# Tuning a minibinder against UPF0102 protein BN582_00935

The target, UPF0102 protein BN582_00935 from Eubacteriales: MKSQAKGKLGECIARIYLRLHLYKILEKNFRTNTGEIDIIAKKGETIVFVEVKFRTNTEKGLPREAVNYRKQKHIQNTALCYLKYKNCMESDIRFDVIEILNFKITHIKNAF

The starting design, a 77-residue helical minibinder: SLLRALEILLQMLREARGAQEELESYVLEVPEDVDDDPERWAEFLRRSARFYERYKGLSPAEQARRFGRFAREFRAQ

Here is the predicted structure of the unmutated complex.
Amino acid sequence: MKSQAKGKLGECIARIYLRLHLYKILEKNFRTNTGEIDIIAKKGETIVFVEVKFRTNTEKGLPREAVNYRKQKHIQNTALCYLKYKNCMESDIRFDVIEILNFKITHIKNAF
Amino acid sequence: SLLRALEILLQMLREARGAQEELESYVLEVPEDVDDDPERWAEFLRRSARFYERYKGLSPAEQARRFGRFAREFRAQ
């Protein structure tokens, strides 16, 4: 099984899920020197930075992972870069996680 | 609704994962660039839901085989 393909599929599912919940997708895989953000979306006037976690049954027995503090800091720093780049530092922002476990979606709003 | 169609597709993928290793690999290679065309993804979801309704009485292995053909043909269009 190709782990790269699983990551791409998870991100695709998450973007479709967000679009069906009336989010506008602004960026896919936004990357800077400080890190990477899987999805940047907008709901109303709020910019939403989304981390996607994709797991299948073949990973059974591994502990469920939260987004650790170091990764949270990298995402937050990268989000600041995006806001500066788009000249929207005044925008309301939110950090979400979309977990896809055995093809079941859980959208965790304000995850960090 | 399209959300229900997505739920059905995800359930089928979960069931196929347990039944057919080959199909699981194929389905995971659905091109990521398909979501750059929301109308095409919406059509994929609608047809996938109709596929499930048509074939839900078959074994998971047979459903997986027929779904693989459908997905391959859809992608080739």

The site on the target combined a largely hydrophobic helical face (Leu9, Cys12, Ile13, Ile16, Tyr17, Leu20 and His21) with a neighbouring loop and strand bearing Asn102, Phe103 and Ile105. Target Arg15 and Arg19 added positive charge. The binder's first helix lay across the hydrophobic surface, supported by its second and third helices and the loop between them.

All structures and outcomes here were computed, and none was measured in a laboratory. Each variant was made from, and compared with, the best design so far, called the parent sequence. Replacements were always in the binder.

## Variant 1

Serine in place of Asp35, compared with the parent sequence, was predicted to preserve affinity. This loop residue lost its salt bridge to target Arg15 but kept its backbone hydrogen bond to Arg19. Binder Trp41 gained packing against target Arg19 and Leu20, perhaps compensating. The replacement was not kept.

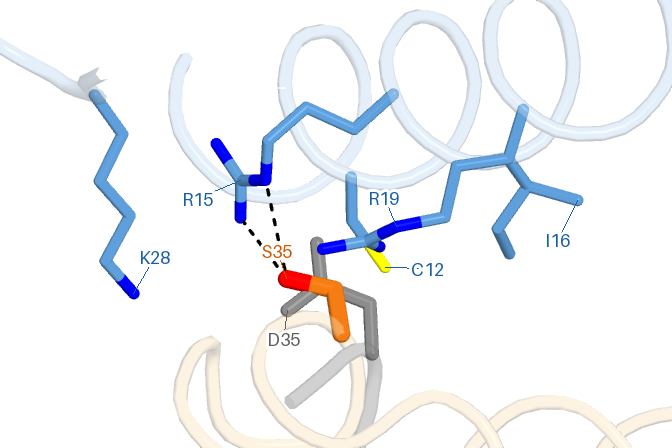
Serine (orange) in place of Asp35 (gray), with target residues including Arg15, Arg19 and Lys28 in blue. Here and below, any dashes link polar atoms that lie close in one sampled model; only those that persist from model to model count as bonds in the text.

## Variant 2

Isoleucine in place of Leu6, with phenylalanine in place of Arg17, amounted to a predicted downgrade to binding. Leu6, in the first helix, had rested against target Tyr17 and Leu20, whereas binder loop residue Arg17 had no stable contact. The variant could not be placed confidently on the target. Isoleucine branches close to the backbone and may have fitted poorly, but neither replacement was tested alone.

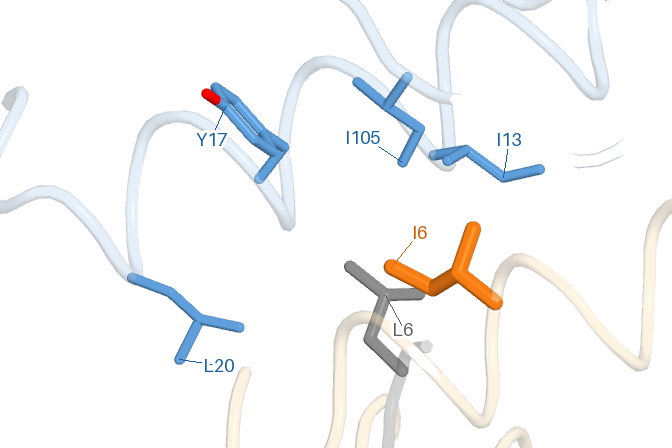
Isoleucine in place of Leu6, with target Ile13, Tyr17, Leu20 and Ile105.

## Variant 3

The computed outcome of tryptophan in place of both Leu10 and Pro38 was a loss of binding. Leu10, in the first helix, had nestled among target Ile13, Phe103 and Ile105, while Pro38 in the binder's third helix had no lasting partner. No reliable binding arrangement emerged, possibly because tryptophan overfilled the space at position 10.

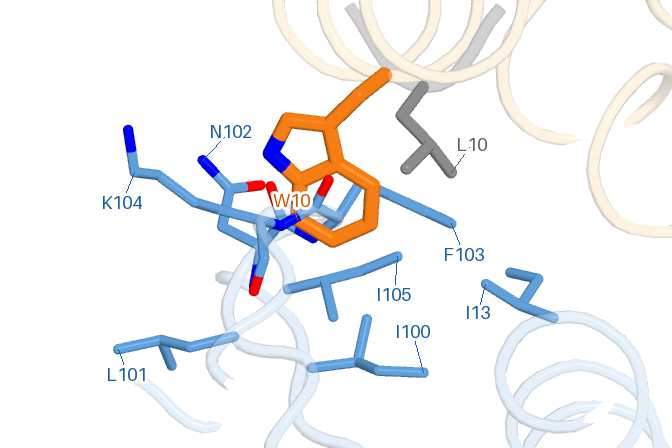
Tryptophan in place of Leu10, overlaid on the earlier design's pose, with target Ile13, Phe103 and Ile105.

## Variant 4

Phenylalanine in place of Leu2 and histidine in place of Leu45 were predicted to reduce affinity. Leu2, at the start of the first helix, had leaned on target Leu20, and Leu45 in the third helix had grazed target Ile16 and Leu20. The binder's placement became uncertain. Either extra bulk or new polarity beside this hydrophobic patch could have been responsible.

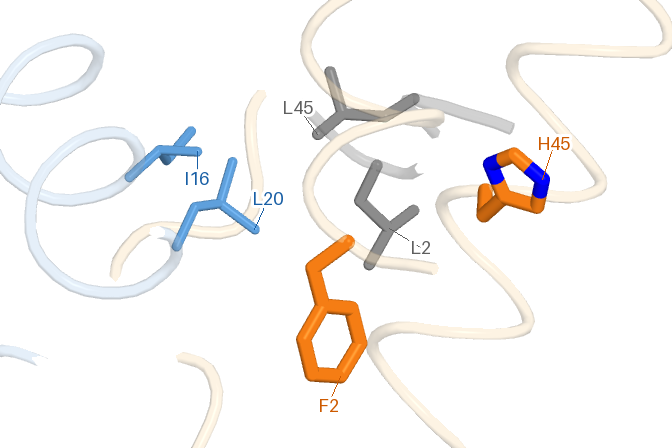
Phenylalanine in place of Leu2 and histidine in place of Leu45, with target Ile16 and Leu20.

## Variant 5

Phenylalanine in place of Leu10 was a downgrade to modelled binding. The leucine's packing against target Ile13, Phe103 and Ile105 gave way to a complex too uncertain to interpret. Because this replacement came alone, it suggested that hydrophobicity was not enough here: a rigid ring seemed to fit less well than leucine.

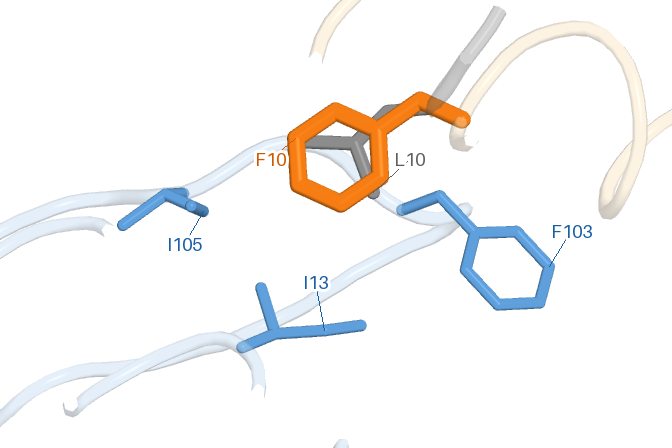
Phenylalanine in place of Leu10, with target Ile13, Phe103 and Ile105.

## Variant 6

Aspartate in place of Arg14 resulted in a predicted loss of binding. From the first helix, the long arginine had lain against target Asn102 and Phe103, and without it no dependable pose was found. A short, negatively charged side chain may have suited that loop poorly.

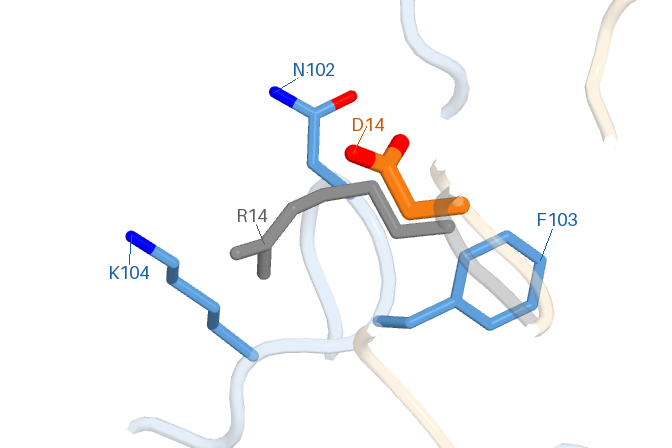
Aspartate in place of Arg14, with target Asn102, Phe103 and Lys104.

## Variant 7

Phenylalanine in place of Leu6 was predicted to enhance affinity. The ring kept the leucine's contacts with target Tyr17 and Leu20 and also reached Ile13, Ile16 and Ile105, apparently filling a hydrophobic hollow between helix and strand. Nearby, binder Leu2 and Leu3 eased away from target Leu20, and binder Trp41 shifted from target Ile16 to Arg19 and Leu20. This variant became the parent sequence.

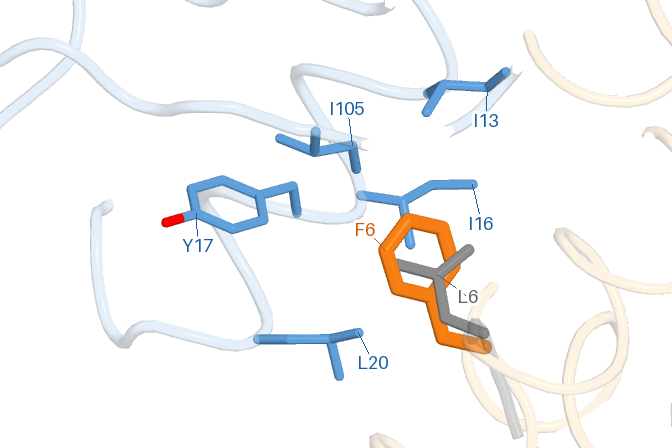
Phenylalanine in place of Leu6, with target Ile13, Ile16, Tyr17, Leu20 and Ile105.

## Variant 8

Valine in place of Phe6 represented a severe downgrade to predicted binding. Phenylalanine had spanned the target's helical face and Ile105, whereas the valine variant had no convincing placement. Valine was probably too short to bridge them, and like isoleucine it is less comfortable in a helix.

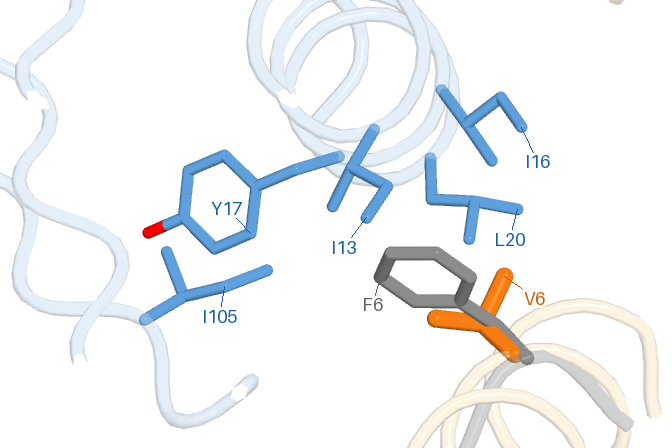
Valine in place of Phe6, overlaid on the earlier design's pose, with target Ile13, Ile16, Tyr17, Leu20 and Ile105.

## Variant 9

The expected outcome of tryptophan in place of Leu2 was a loss of binding. In this parent sequence the leucine only brushed target Leu20, yet replacing it left the binding geometry unresolved. So light a contact did not explain the loss.

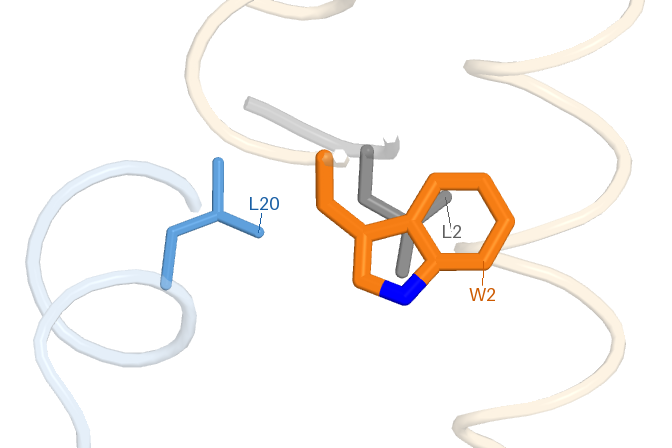
Tryptophan in place of Leu2, with target Leu20.

## Variant 10

Glutamate in place of Leu2 and phenylalanine in place of Leu10 were predicted to reduce affinity sharply. The first leucine had skimmed target Leu20 and the second had pressed against target Ile13; the new contacts could not be modelled reliably. Phenylalanine at position 10 had already been unfavorable alone, so the glutamate's share remained unclear.

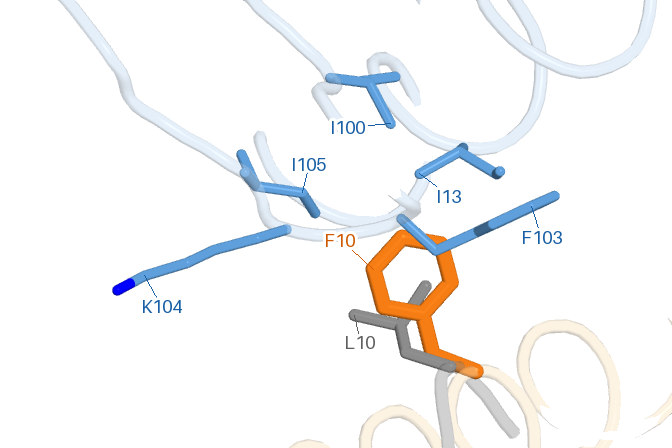
Phenylalanine in place of Leu10, with target Ile13, Phe103 and Ile105.

## Variant 11

Valine in place of Leu13, with tyrosine in place of Leu45, was a major downgrade to computed binding. Leu13 in the first helix had met target Phe103, and binder Leu45 by now sat against target Ile16. No trustworthy pose remained. Shortening one side chain may have opened a gap, or enlarging the other may have caused crowding.

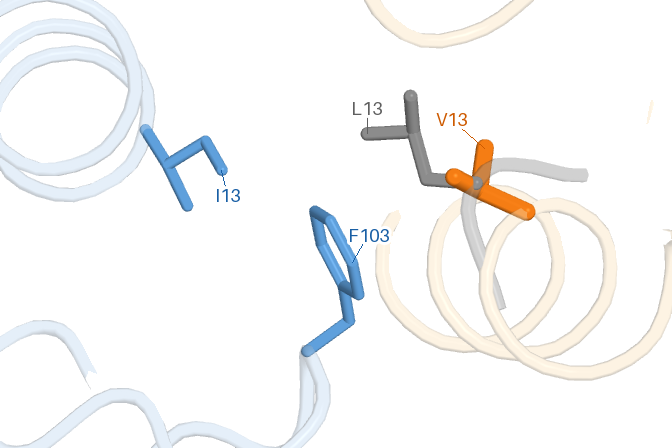
Valine in place of Leu13, with target Ile13 and Phe103.

## Variant 12

Aspartate in place of Glu21 and methionine in place of Glu24 brought a predicted gain in binding. Both lay in the second helix. Glu21 had lacked a steady partner, but aspartate packed against target Met1 and hydrogen-bonded to its backbone. Glu24 had rested on target Lys6, while methionine reached target Met1, Leu9, Thr56 and Phe103, a mostly nonpolar cluster plausibly suited to its flexible side chain. Binder Gln20 also settled against target Phe103. The two replacements, whose effects could not be separated, entered the parent sequence.

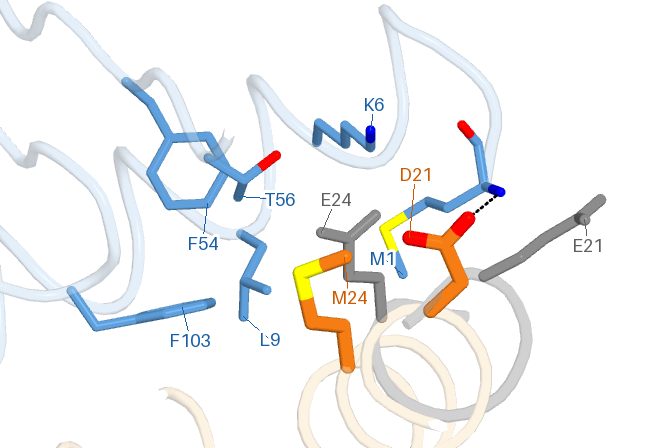
Methionine in place of Glu24 and aspartate in place of Glu21, with target Met1, Lys6, Leu9, Phe54, Thr56 and Phe103.

## Variant 13

Arginine in place of Leu3 and leucine in place of Pro31 were predicted to enhance affinity greatly. In the first helix, Leu3 had only grazed target Leu20 and His21; arginine hydrogen-bonded to the backbone of the former and packed against the latter. In the second helix, leucine kept proline's contact with target Cys12 and added Ile16. Removing proline, which lacks a backbone hydrogen-bond donor, may also have steadied that helix. Binder Asp36 gained a salt bridge to target Lys28. Both replacements were carried forward.

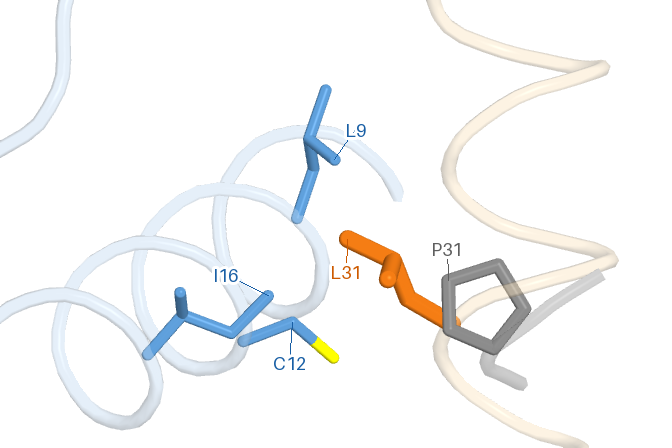
Leucine in place of Pro31, with target Leu9, Cys12 and Ile16.

## Variant 14

Glutamine in place of Leu2, with asparagine in place of Arg14, was neutral for predicted binding. Contact between position 2 and target Leu20 became faint. Arg14 had lain along target Asn102, Phe103 and Lys104 and hydrogen-bonded to the Phe103 backbone, while asparagine kept only the Phe103 packing. The lost contacts therefore seemed dispensable. The parent sequence was retained.

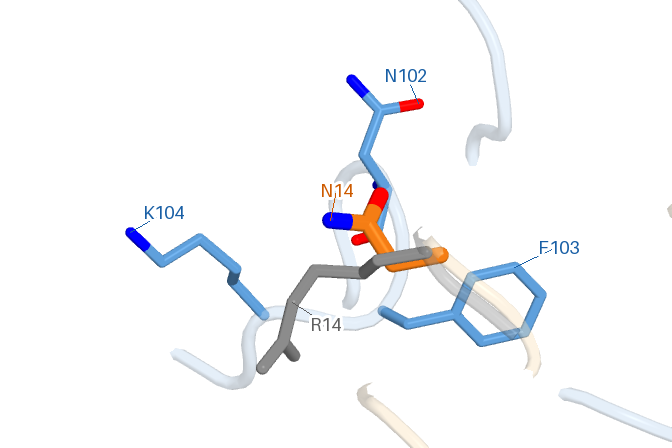
Asparagine in place of Arg14, with target Asn102, Phe103 and Lys104.

## Variant 15

The modelled outcome of lysine in place of Leu13 and glutamate in place of Arg14 was a large loss of binding. Lysine still met target Phe103, but glutamate lost the backbone hydrogen bond and scarcely reached target Asn102 through Lys104. Binder Gln20 lost a hydrogen bond to target Asn102, and binder Met24 withdrew from target Phe54 and Thr56. Negative charge at position 14 was again a plausible cause, as was a charge replacing the nonpolar Leu13.

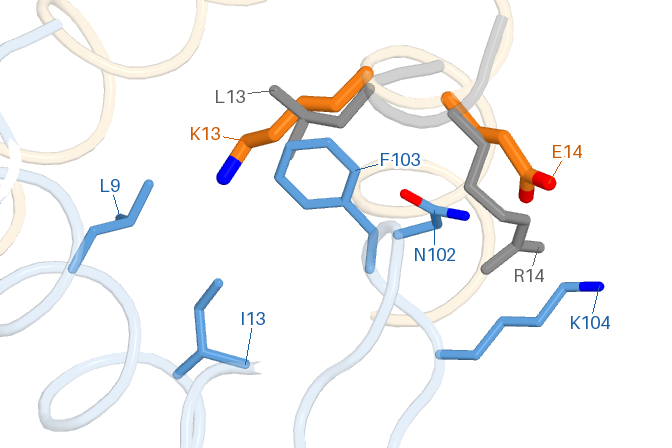
Glutamate in place of Arg14 and lysine in place of Leu13, with target Asn102, Phe103 and Lys104.

## Variant 16

Leucine in place of Arg3 and arginine in place of Gln20 were predicted to preserve affinity. Position 3 traded its hydrogen bond and its contact with target His21 for packing against target Leu20. Arginine in the second helix kept glutamine's contacts with target Asn102 and Phe103 and added a hydrogen bond to the Thr56 backbone. The changes may have cancelled, or both may have mattered little. Neither was kept.

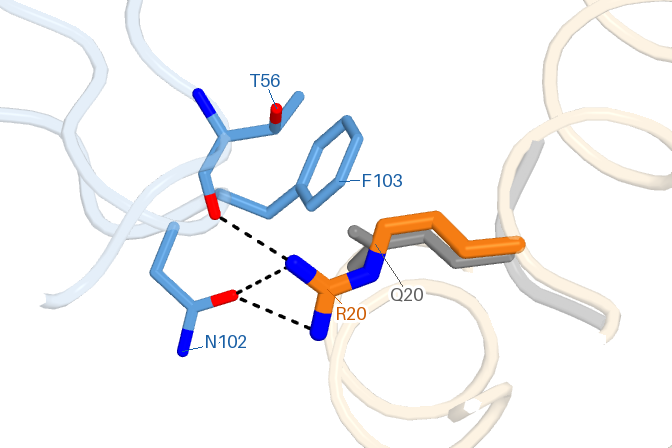
Arginine in place of Gln20, with target Thr56, Asn102 and Phe103.

## Variant 17

Isoleucine in place of Ser25, with tryptophan in place of Asp36, was a steep downgrade to expected binding. Position 25, in the second helix, only brushed target Met1 either way. In the loop, tryptophan lay against target Lys28 but could not reproduce aspartate's salt bridge, a likely though unproven contributor. Binder Gln20 also lost its hydrogen bond to target Asn102, and binder Met24 its packing against target Lys6 and Phe54.

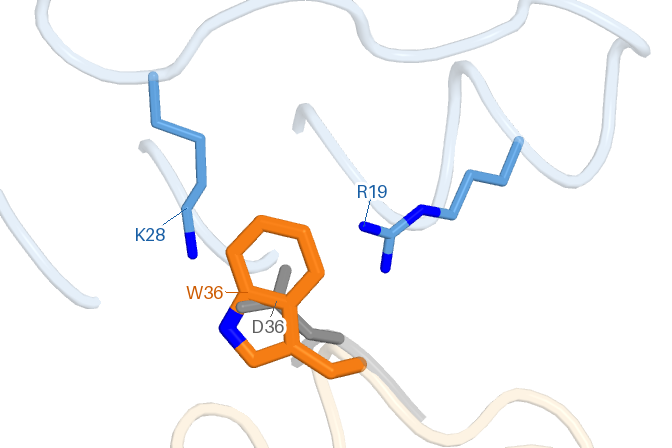
Tryptophan in place of Asp36, with target Arg19 and Lys28.

## Variant 18

Aspartate in place of Pro60 produced no real change in predicted binding. Neither residue at this fourth-helix position engaged the target consistently, and the parent sequence stood.

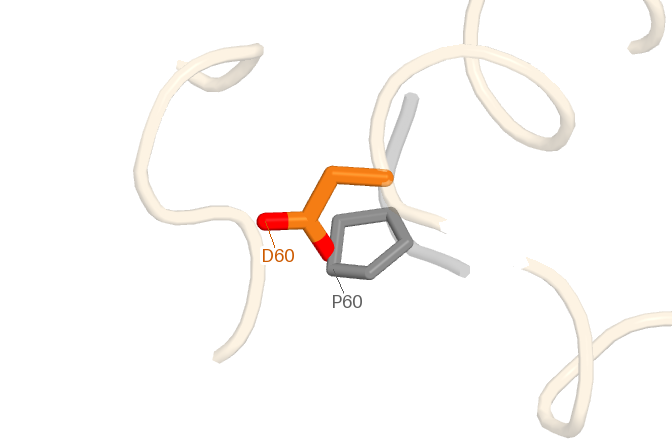
Aspartate in place of Pro60, with no target residue near enough to draw.

## The best design

Variant 13 was the best overall, with far stronger predicted binding than the start. It carried Arg3, Phe6, Asp21, Met24 and Leu31, and its interface was modelled with confidence.

Its sequence: SLRRAFEILLQMLREARGAQDELMSYVLEVLEDVDDDPERWAEFLRRSARFYERYKGLSPAEQARRFGRFAREFRAQ

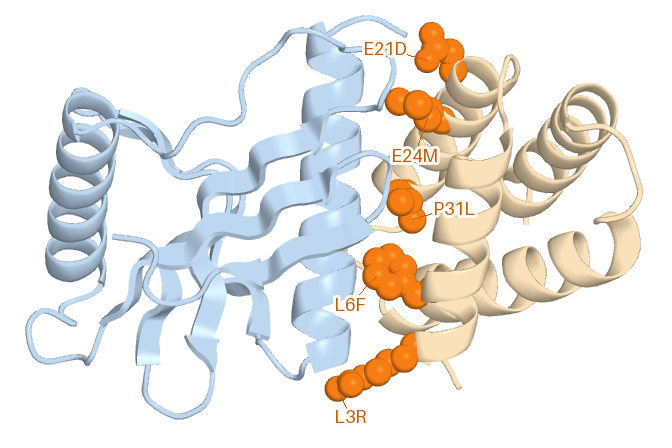
The final complex, with the target pale blue, the binder pale orange and side chains that differ from the start as orange spheres.

## What this target wanted from a binder

The predictions favored closely fitted hydrophobic side chains on the binder's first helix: phenylalanine at position 6, between the target's helix and Ile105, and leucines at 10 and 13 beside target Phe103. On the second helix, they favored flexible methionine at 24 and leucine at 31, although each arrived with another replacement.

Around this core, the favored design used polar contacts. Binder Asp35 and Asp36 faced the target's basic patch of Arg15, Arg19 and Lys28, though serine was tolerated at 35. Binder Arg3, Gln20 and Asp21 supplied hydrogen bonds, and position 14 accepted arginine or asparagine.

The predictions argued against side chains branched near the backbone at position 6, aromatic rings at 2 and 10, and acidic residues at 14. Less certainly, because the evidence came only from paired replacements, they favored leaving binder Leu13, Asp36 and Leu45 alone.